The target is an IS110 family transposase from Actinomycetes, possibly a single domain of it.

Target sequence: MEIVYPRVAAIDVHKKQVTVAIRTPGERAGQRRQQVRKLPTYHRSLREMAAWLVEQGVTHVAMEATGIYWKPVFHALSETDAGPLRP

Starting binder sequence: GLSLEETLRIIEEALERLREAREAGGEEASRAARRAFRRAREAISEAVHRYGPLPFIVFLEEESGLTVDDMLEIIEFYARRFREVVRARQ

Predicted structure:
């Protein structure tokens, strides 16, 4: 993984909750801002999380594919439409 | 860099390889499916980086936990989204 994306999220998925952290550019060169939210794994909460990622301009989301708990998160992200790709 | 059409072609090829691997079963087929999946994921990531943030790219950190069926579900989603984008631009 050698490409550094400026606006990213990492999701730590557990049975009853997720912890989502975003990292975005800070006010100074080279600095990063981090924002963290903890959410229950209800579908509505995951959709709200996805909307927040769109609002924050997140382009890349990393999470572990261990077990089955990632699937509801993937589906919520997949449902979110932040617009078409542009060339 | 890859065009959107080239990216879609890579995604479609991965879909074919994953379907074949599901039919064949076994360790060799599983390794082939994982290679195809990784290639498609890299192409999708480049497309999102080059052309904008959408659709979201979901990096799954532990690919060894994915079954062929899981990889198919993921690749089918991206195939559908990229087909829509490519068709809209023609």
């Amino acid at each position: 993984m050698e490409i550094v994306y400026p606006r990213v999220a990492a999701i730590d998925v557990h049975k009853k909750q997720v912890t989502v952290a975003i990292r975005t550019p800070g006010e100074r060169a080279g600095q990063r801002r981090q924002q963290v939210r903890k959410l229950p794994t209800y579908h509505r909460s995951l959709r709200e999380m996805a909307a927040w990622l769109v609002e924050q301009g997140v382009t890349h989301v990393a999470m572990e594919a261990t077990g089955i708990y990632w699937k509801p998160v993937f589906h919520a992200l997949s449902e979110t439409d932040a617009g078409p790709l542009r060339p | 860099g890859l065009s959107l059409e080239e990216t879609l072609r890579i995604i479609e090829e991965a879909l074919e390889r994953l379907r074949e691997a599901r039919e064949a079963g076994g360790e060799e087929a599983s390794r082939a499916a994982r290679r195809a999946f990784r290639r498609a994921r890299e192409a999708i990531s480049e497309a999102v980086h080059r052309y904008g943030p959408l659709p979201f790219i979901v990096f799954l950190e532990e690919e060894s936990g994915l079954t062929v069926d899981d990889m198919l579900e993921i690749i089918e989603f991206y195939a559908r989204r990229f087909r829509e984008v490519v068709r809209a631009r023609q």

All structures and binding outcomes here are computed predictions, not measurements.

## Round 1: Pro53Ile

The binder's Pro53 sits in a loop with no steady target contact. With Pro53Ile in place, the binder is predicted to bind about the same, and the change is not kept. The isoleucine reaches the target's Leu85, while binder Glu61 loses touch with target Glu64, so the gain may simply be offset.

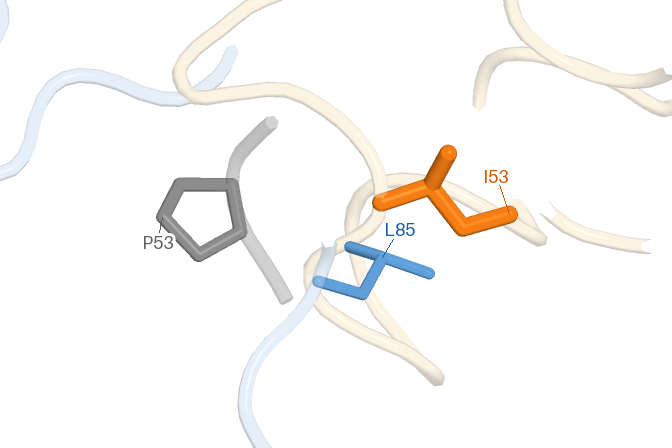
Pro53Ile near the target's Leu85, with the old binder overlaid on the new pose (old side chain gray, new orange, target residues blue). These views use one predicted model apiece and draw its polar contacts as dashes; the description keeps to bonds found in a majority of the models.

## Round 2: Phe56Gln

The binder's loop residue Phe56 rests against the target's Leu53, Val54, Leu77 and Thr80. Upon Phe56Gln, the modelled complex forms about as readily, and the running best stands. Glutamine retains only Leu53, but binder Leu4 and Tyr51 now meet target Leu85, which may compensate.

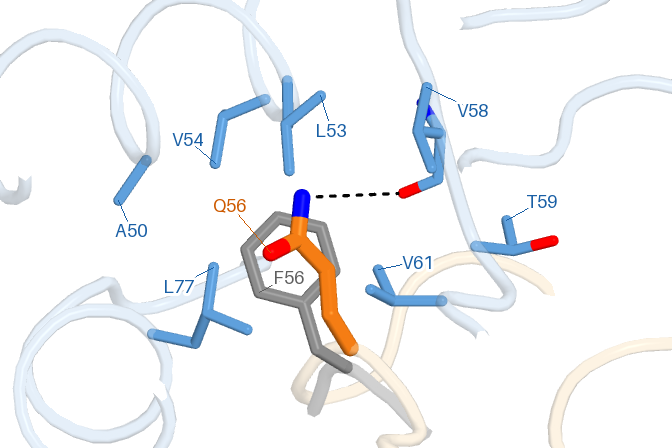
Phe56Gln among target residues including Leu53, Val54 and Leu77.

## Round 3: Ile57Phe + Glu61Arg

In the binder's strand, Ile57 makes backbone hydrogen bonds with the target's Thr59 and Val61 and touches His60. Glu61, just past the strand, lies along target Ala62, Met63 and Glu64, bonding to the Met63 backbone.

For the binder carrying both changes, predicted association is favored, and it becomes the running best. In this model Phe57 settles among the target's Leu53, Val58, Val61, Leu77 and Ala82, while Arg61 only grazes the surface. Burying the ring could help, as could removing a negative charge near target Glu64, but neither change is tested alone.

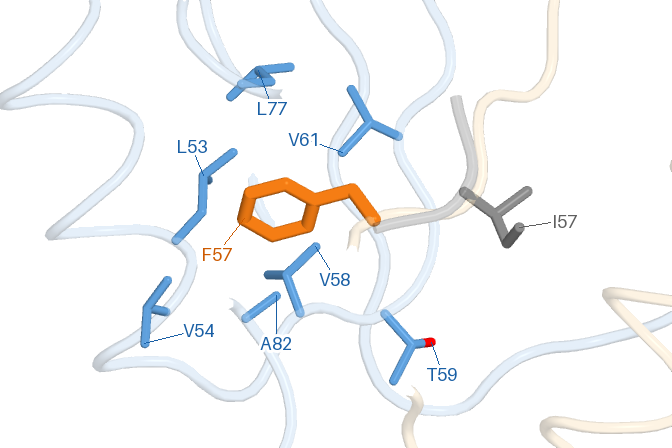
Ile57Phe with target residues including Leu53, Val58, Val61, Leu77 and Ala82.

## Round 4: His49Tyr + Phe77His

His49, in the binder's second helix, has no steady contact in the running best. Phe77, in its third helix, leans on the target's Phe74 and Ser78. The expectation is that His49Tyr + Phe77His strengthens binding, and both are carried forward.

Tyr49 lies against target Tyr5 and Pro6, and His77 keeps the old partners, though binder Val48 leaves target Thr59 and His60. Aromatic rings sit well against proline, so the tyrosine is a plausible contributor, but the credit cannot be divided.

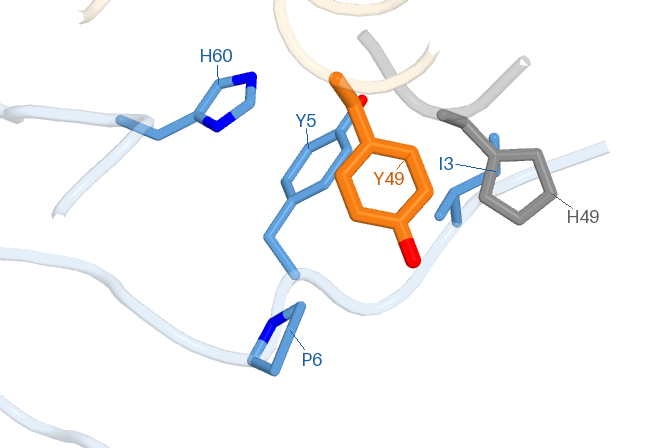
His49Tyr beside the target's Ile3, Tyr5, Pro6 and His60.

## Round 5: Phe59Thr + Glu73Gln

The binder's Phe59 pairs its backbone with the target's Val61 and Met63 and contacts Val61 and Ala62. Binder Glu73, in the third helix, hydrogen-bonds to target His75. With these changes in place, the binder is predicted to bind worse, and they are dropped.

Thr59 preserves the backbone pairing but loses the packing against Val61. Gln73 gives up His75 and merely brushes target Lys71. Either the smaller side chain or the lost charge could be responsible.

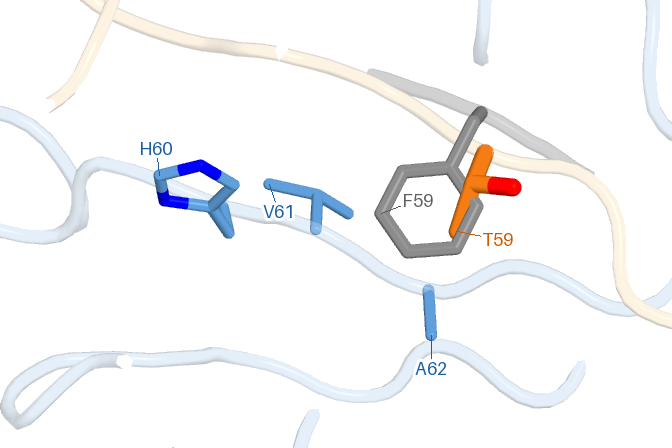
Phe59Thr across from the target's His60, Val61 and Ala62.

## Round 6: Leu66Phe

Leu66, in the loop after the binder's strand, touches the target's Trp70. Upon Leu66Phe, the modelled complex forms far less readily, so leucine stays.

The ring still meets Trp70, but binder Phe56 and Phe57 lose their hold on target Thr59, and binder Val58 leaves target Leu77. An aromatic side chain may fit this spot poorly and shift the strand.

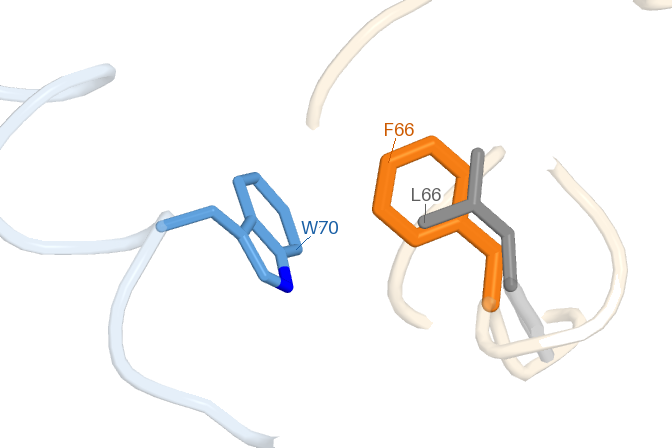
Leu66Phe next to the target's Trp70.

## Round 7: Pro55Asn

The binder's Pro55, in the loop before the strand, only skims the target's Val54, Val58, Thr59 and Ala82. For the binder carrying Pro55Asn, predicted association is favored over the running best, and the change is kept.

Asn55 touches target Val54, hydrogen-bonds to the Thr80 backbone, and bonds through its own backbone to Asp81. Neighboring binder Phe56 also engages Asp81. Proline has no hydrogen bond donor, so asparagine probably helps by supplying donors and freeing the loop to adjust.

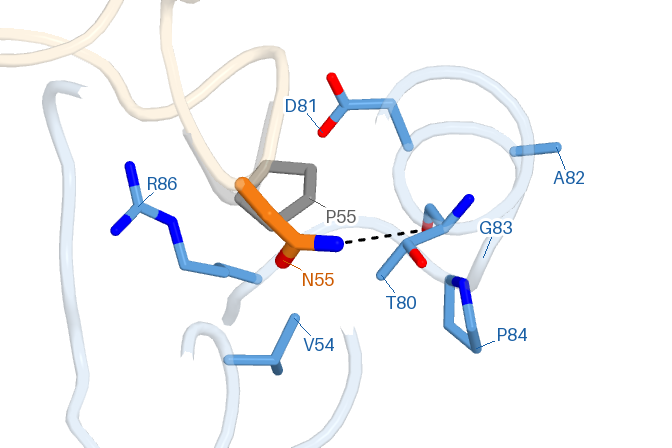
Pro55Asn with target residues including Val54, Thr80, Asp81 and Ala82.

## Round 8: Leu54Glu + Leu60Ile

The binder's loop residue Leu54 touches the target's Asp81 and makes a backbone hydrogen bond to Arg86. Binder Leu60, in the strand, sits against target Met63 and Trp70. The pair of changes is expected to weaken binding and is set aside.

Glu54 hardly reaches Arg86, and binder Asn55 and Phe56 lose their backbone bonds to Asp81, perhaps because the acids repel. Ile60 takes over the backbone pairing with target Val61 and Met63, suggesting that the strand has slipped by a residue.

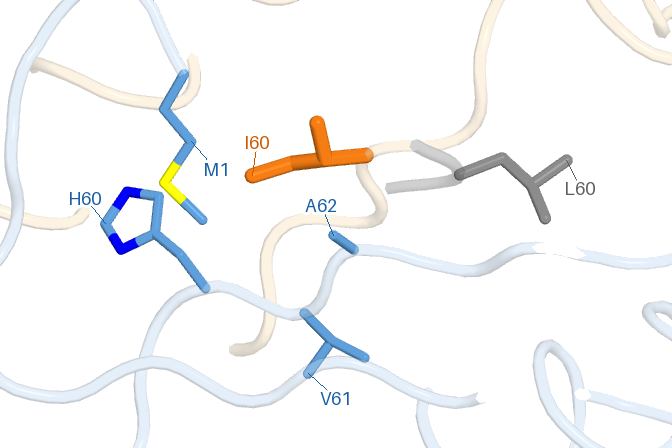
Leu60Ile near the target's His60, Val61 and Ala62, with the old binder overlaid on the new pose.

## Round 9: Val48Leu + Leu60Ile

Val48, in the binder's second helix, makes a backbone hydrogen bond to the target's Arg86, and binder Leu60 again starts against target Met63 and Trp70. With Val48Leu + Leu60Ile in place, the binder is predicted to bind far worse, and neither is kept.

Ile60 holds both partners this time and adds target Phe74. Leu48 touches target Thr59, but binder Ser45 loses its backbone bond to target His60, and binder Tyr49 leaves target Pro6. The longer leucine may displace the helix, though Ile60, shared with the previous round, is also suspect.

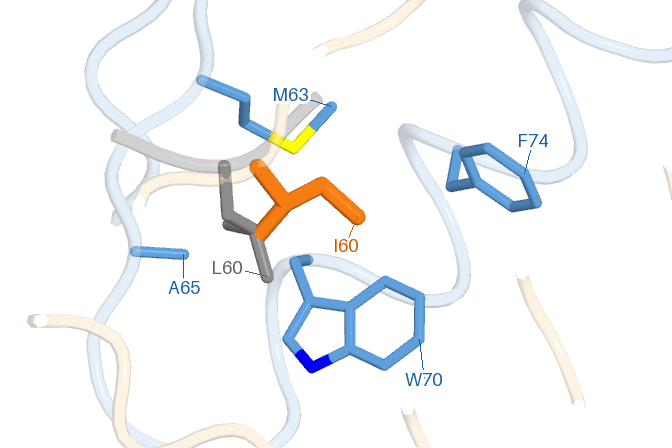
Leu60Ile among the target's Met63, Ala65, Trp70 and Phe74.

## Round 10: Val86Leu

Val86, late in the binder's third helix, has no steady target contact. Upon Val86Leu, the modelled complex forms more readily, giving a new running best.

Leu86 makes no steady contact either. Elsewhere, binder Arg81 gains a salt bridge to target Asp81 and binder Asn55 pairs with the Asp81 backbone, while some earlier hydrogen bonds disappear. The effect looks indirect, possibly reflecting leucine's greater preference for helices.

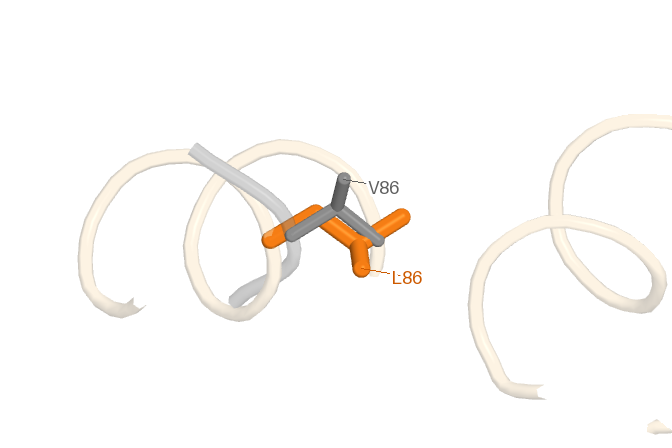
Val86Leu, with no target residue close enough to draw.

## Round 11: Ile74Trp + Tyr78Trp

In the binder's third helix, Ile74 contacts the target's Trp70 and Phe74, and Tyr78 also meets that phenylalanine. For the binder carrying both tryptophans, predicted association is strongly disfavored, and the running best stands.

The model cannot place this variant reliably, so its contacts are unknown. The large rings may overfill the space between the helices.

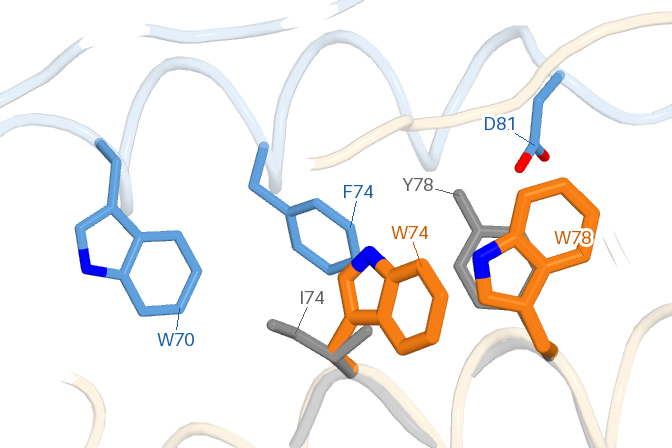
Ile74Trp + Tyr78Trp overlaid on the earlier design's pose, near the target's Trp70, Phe74 and Asp81.

## Round 12: Asp70Tyr

Asp70, in the binder's third helix, touches the target's Trp70 and forms a salt bridge with Lys71. Asp70Tyr is expected to weaken binding and is discarded.

Tyr70 contacts both residues and hydrogen-bonds to the target's Gly67 backbone. Binder Glu73 picks up the Lys71 salt bridge, but binder Leu66 leaves Trp70 and binder Arg81 loses its bridge to target Asp81. The extra surface apparently does not replace a well-placed charge.

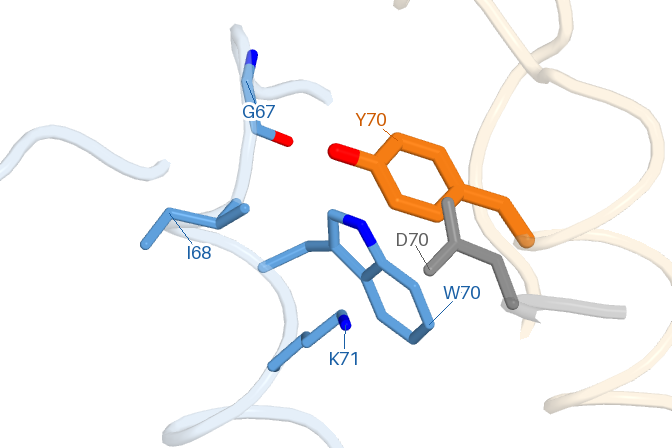
Asp70Tyr beside the target's Gly67, Ile68, Trp70 and Lys71.

## Round 13: Phe59Trp + Leu60Lys

The binder's Phe59 lies over the target's Val61 and Ala62, and its Leu60 against target Met63 and Trp70. With both changes in place, the binder is predicted to bind far worse, and they are dropped.

Trp59 keeps the backbone pairing but loses the side-chain packing. Lys60 reaches target Ala65 and Trp70 but leaves Met63. A charge in this nonpolar site is probably costly, though the tryptophan may share the blame.

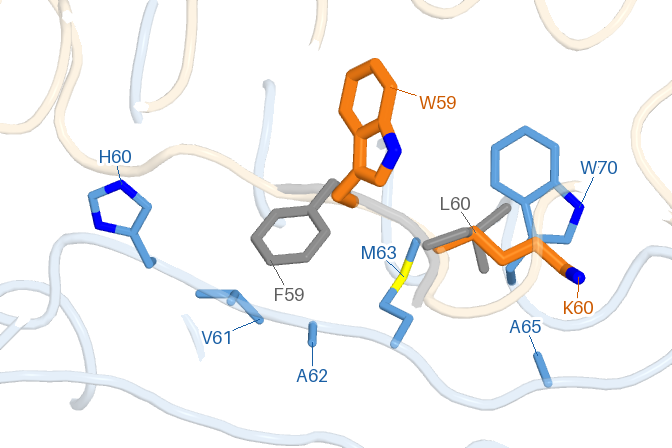
Phe59Trp + Leu60Lys along the target's His60 to Met63, with Ala65 and Trp70.

## Round 14: Ser45Tyr

Ser45, in the binder's second helix, hydrogen-bonds to the target's Tyr5 and His60. Upon Ser45Tyr, the modelled complex forms less readily, so serine stays.

Tyrosine rests against both residues and keeps a backbone bond to His60, but the side-chain hydrogen bonds are gone. This site seems to prefer a small, well-aimed hydroxyl to bulk.

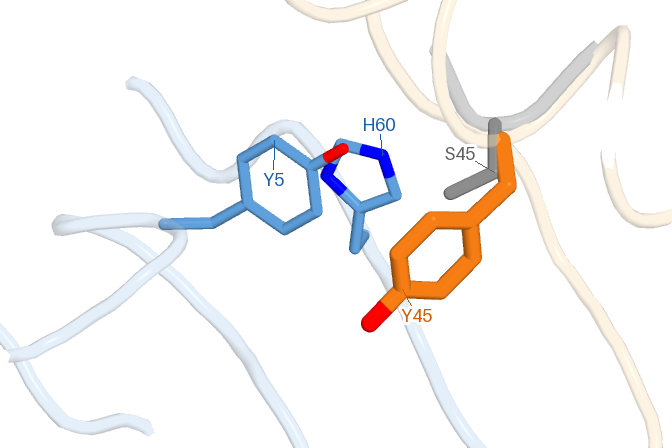
Ser45Tyr with the target's Tyr5 and His60.

## Round 15: Asp70Ser

The binder's Asp70 again starts against the target's Trp70, paired with Lys71. For the binder carrying Asp70Ser, predicted association is disfavored relative to the running best, and the change is not kept.

Serine touches Trp70 but cannot form the salt bridge. Since a large and a small neutral replacement both fall short, the charge is likely what matters.

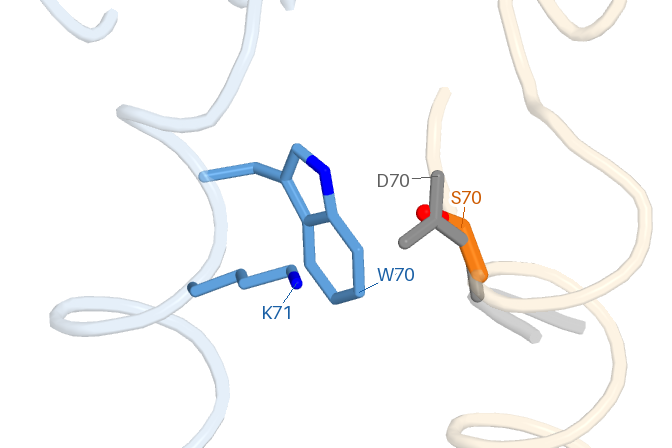
Asp70Ser near the target's Trp70 and Lys71.

## Round 16: Leu66Tyr + Asp70Asn

The binder's Leu66 and Asp70 both touch the target's Trp70, with Asp70 also bridging to Lys71. The expectation is that Leu66Tyr + Asp70Asn greatly weakens binding, and the running best is unchanged.

Tyr66 finds no steady contact, and Asn70 keeps only Trp70. Binder Glu73 takes up Lys71, while binder Asn55 detaches from target Asp81 and Ala82. The result fits the earlier costs of a ring at position 66 and a neutral residue at 70.

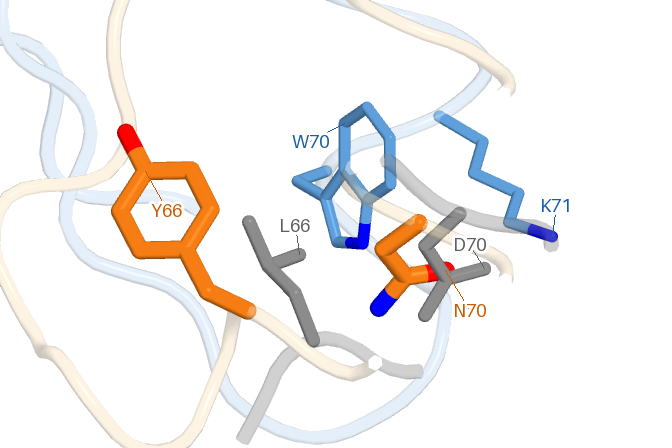
Leu66Tyr + Asp70Asn near the target's Trp70 and Lys71.

## The resulting design

The overall best comes from round 10 and carries His49Tyr + Pro55Asn + Ile57Phe + Glu61Arg + Phe77His + Val86Leu. It is predicted to bind far better than the start, with a confidently modelled interface.

Final binder sequence: GLSLEETLRIIEEALERLREAREAGGEEASRAARRAFRRAREAISEAVYRYGPLNFFVFLREESGLTVDDMLEIIEHYARRFREVLRARQ

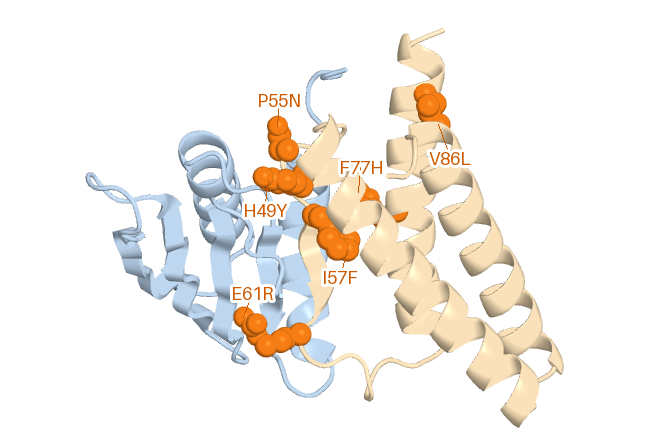
The final complex, with the target pale blue, the binder pale orange and the changed side chains as orange spheres.

## What this target wants

The predictions favor a binder strand whose positions 57, 59 and 61 pair with the target's backbone at Thr59, Val61 and Met63. In the final model, Phe57 lies over target His60, and Phe56 occupies the nonpolar patch it reached in round 3, although position 56 tolerated glutamine early on. Binder Val58, Leu60, Leu66, Ile74 and Tyr78 cover the target's hydrophobic face around Met63, Trp70 and Phe74, with Phe59 over Ala62 and Tyr49 against Tyr5 and Pro6.

Around that core, the models favor specific polar partners on the binder: a small hydroxyl at 45 for target Tyr5 and His60, asparagine at 55 for the target backbone from Thr80 to Ala82, and an acid at 70 for target Lys71. Binder Arg61 and Arg81 form salt bridges with target Glu64 and Asp81, respectively.

The predictions argue against aromatic rings at binder positions 45 and 66 and against neutralizing 70. On the weaker evidence of paired changes, they also disfavor tryptophans at 74 and 78, replacing Phe59 or Leu60, leucine at 48, an acid at 54 and glutamine at 73.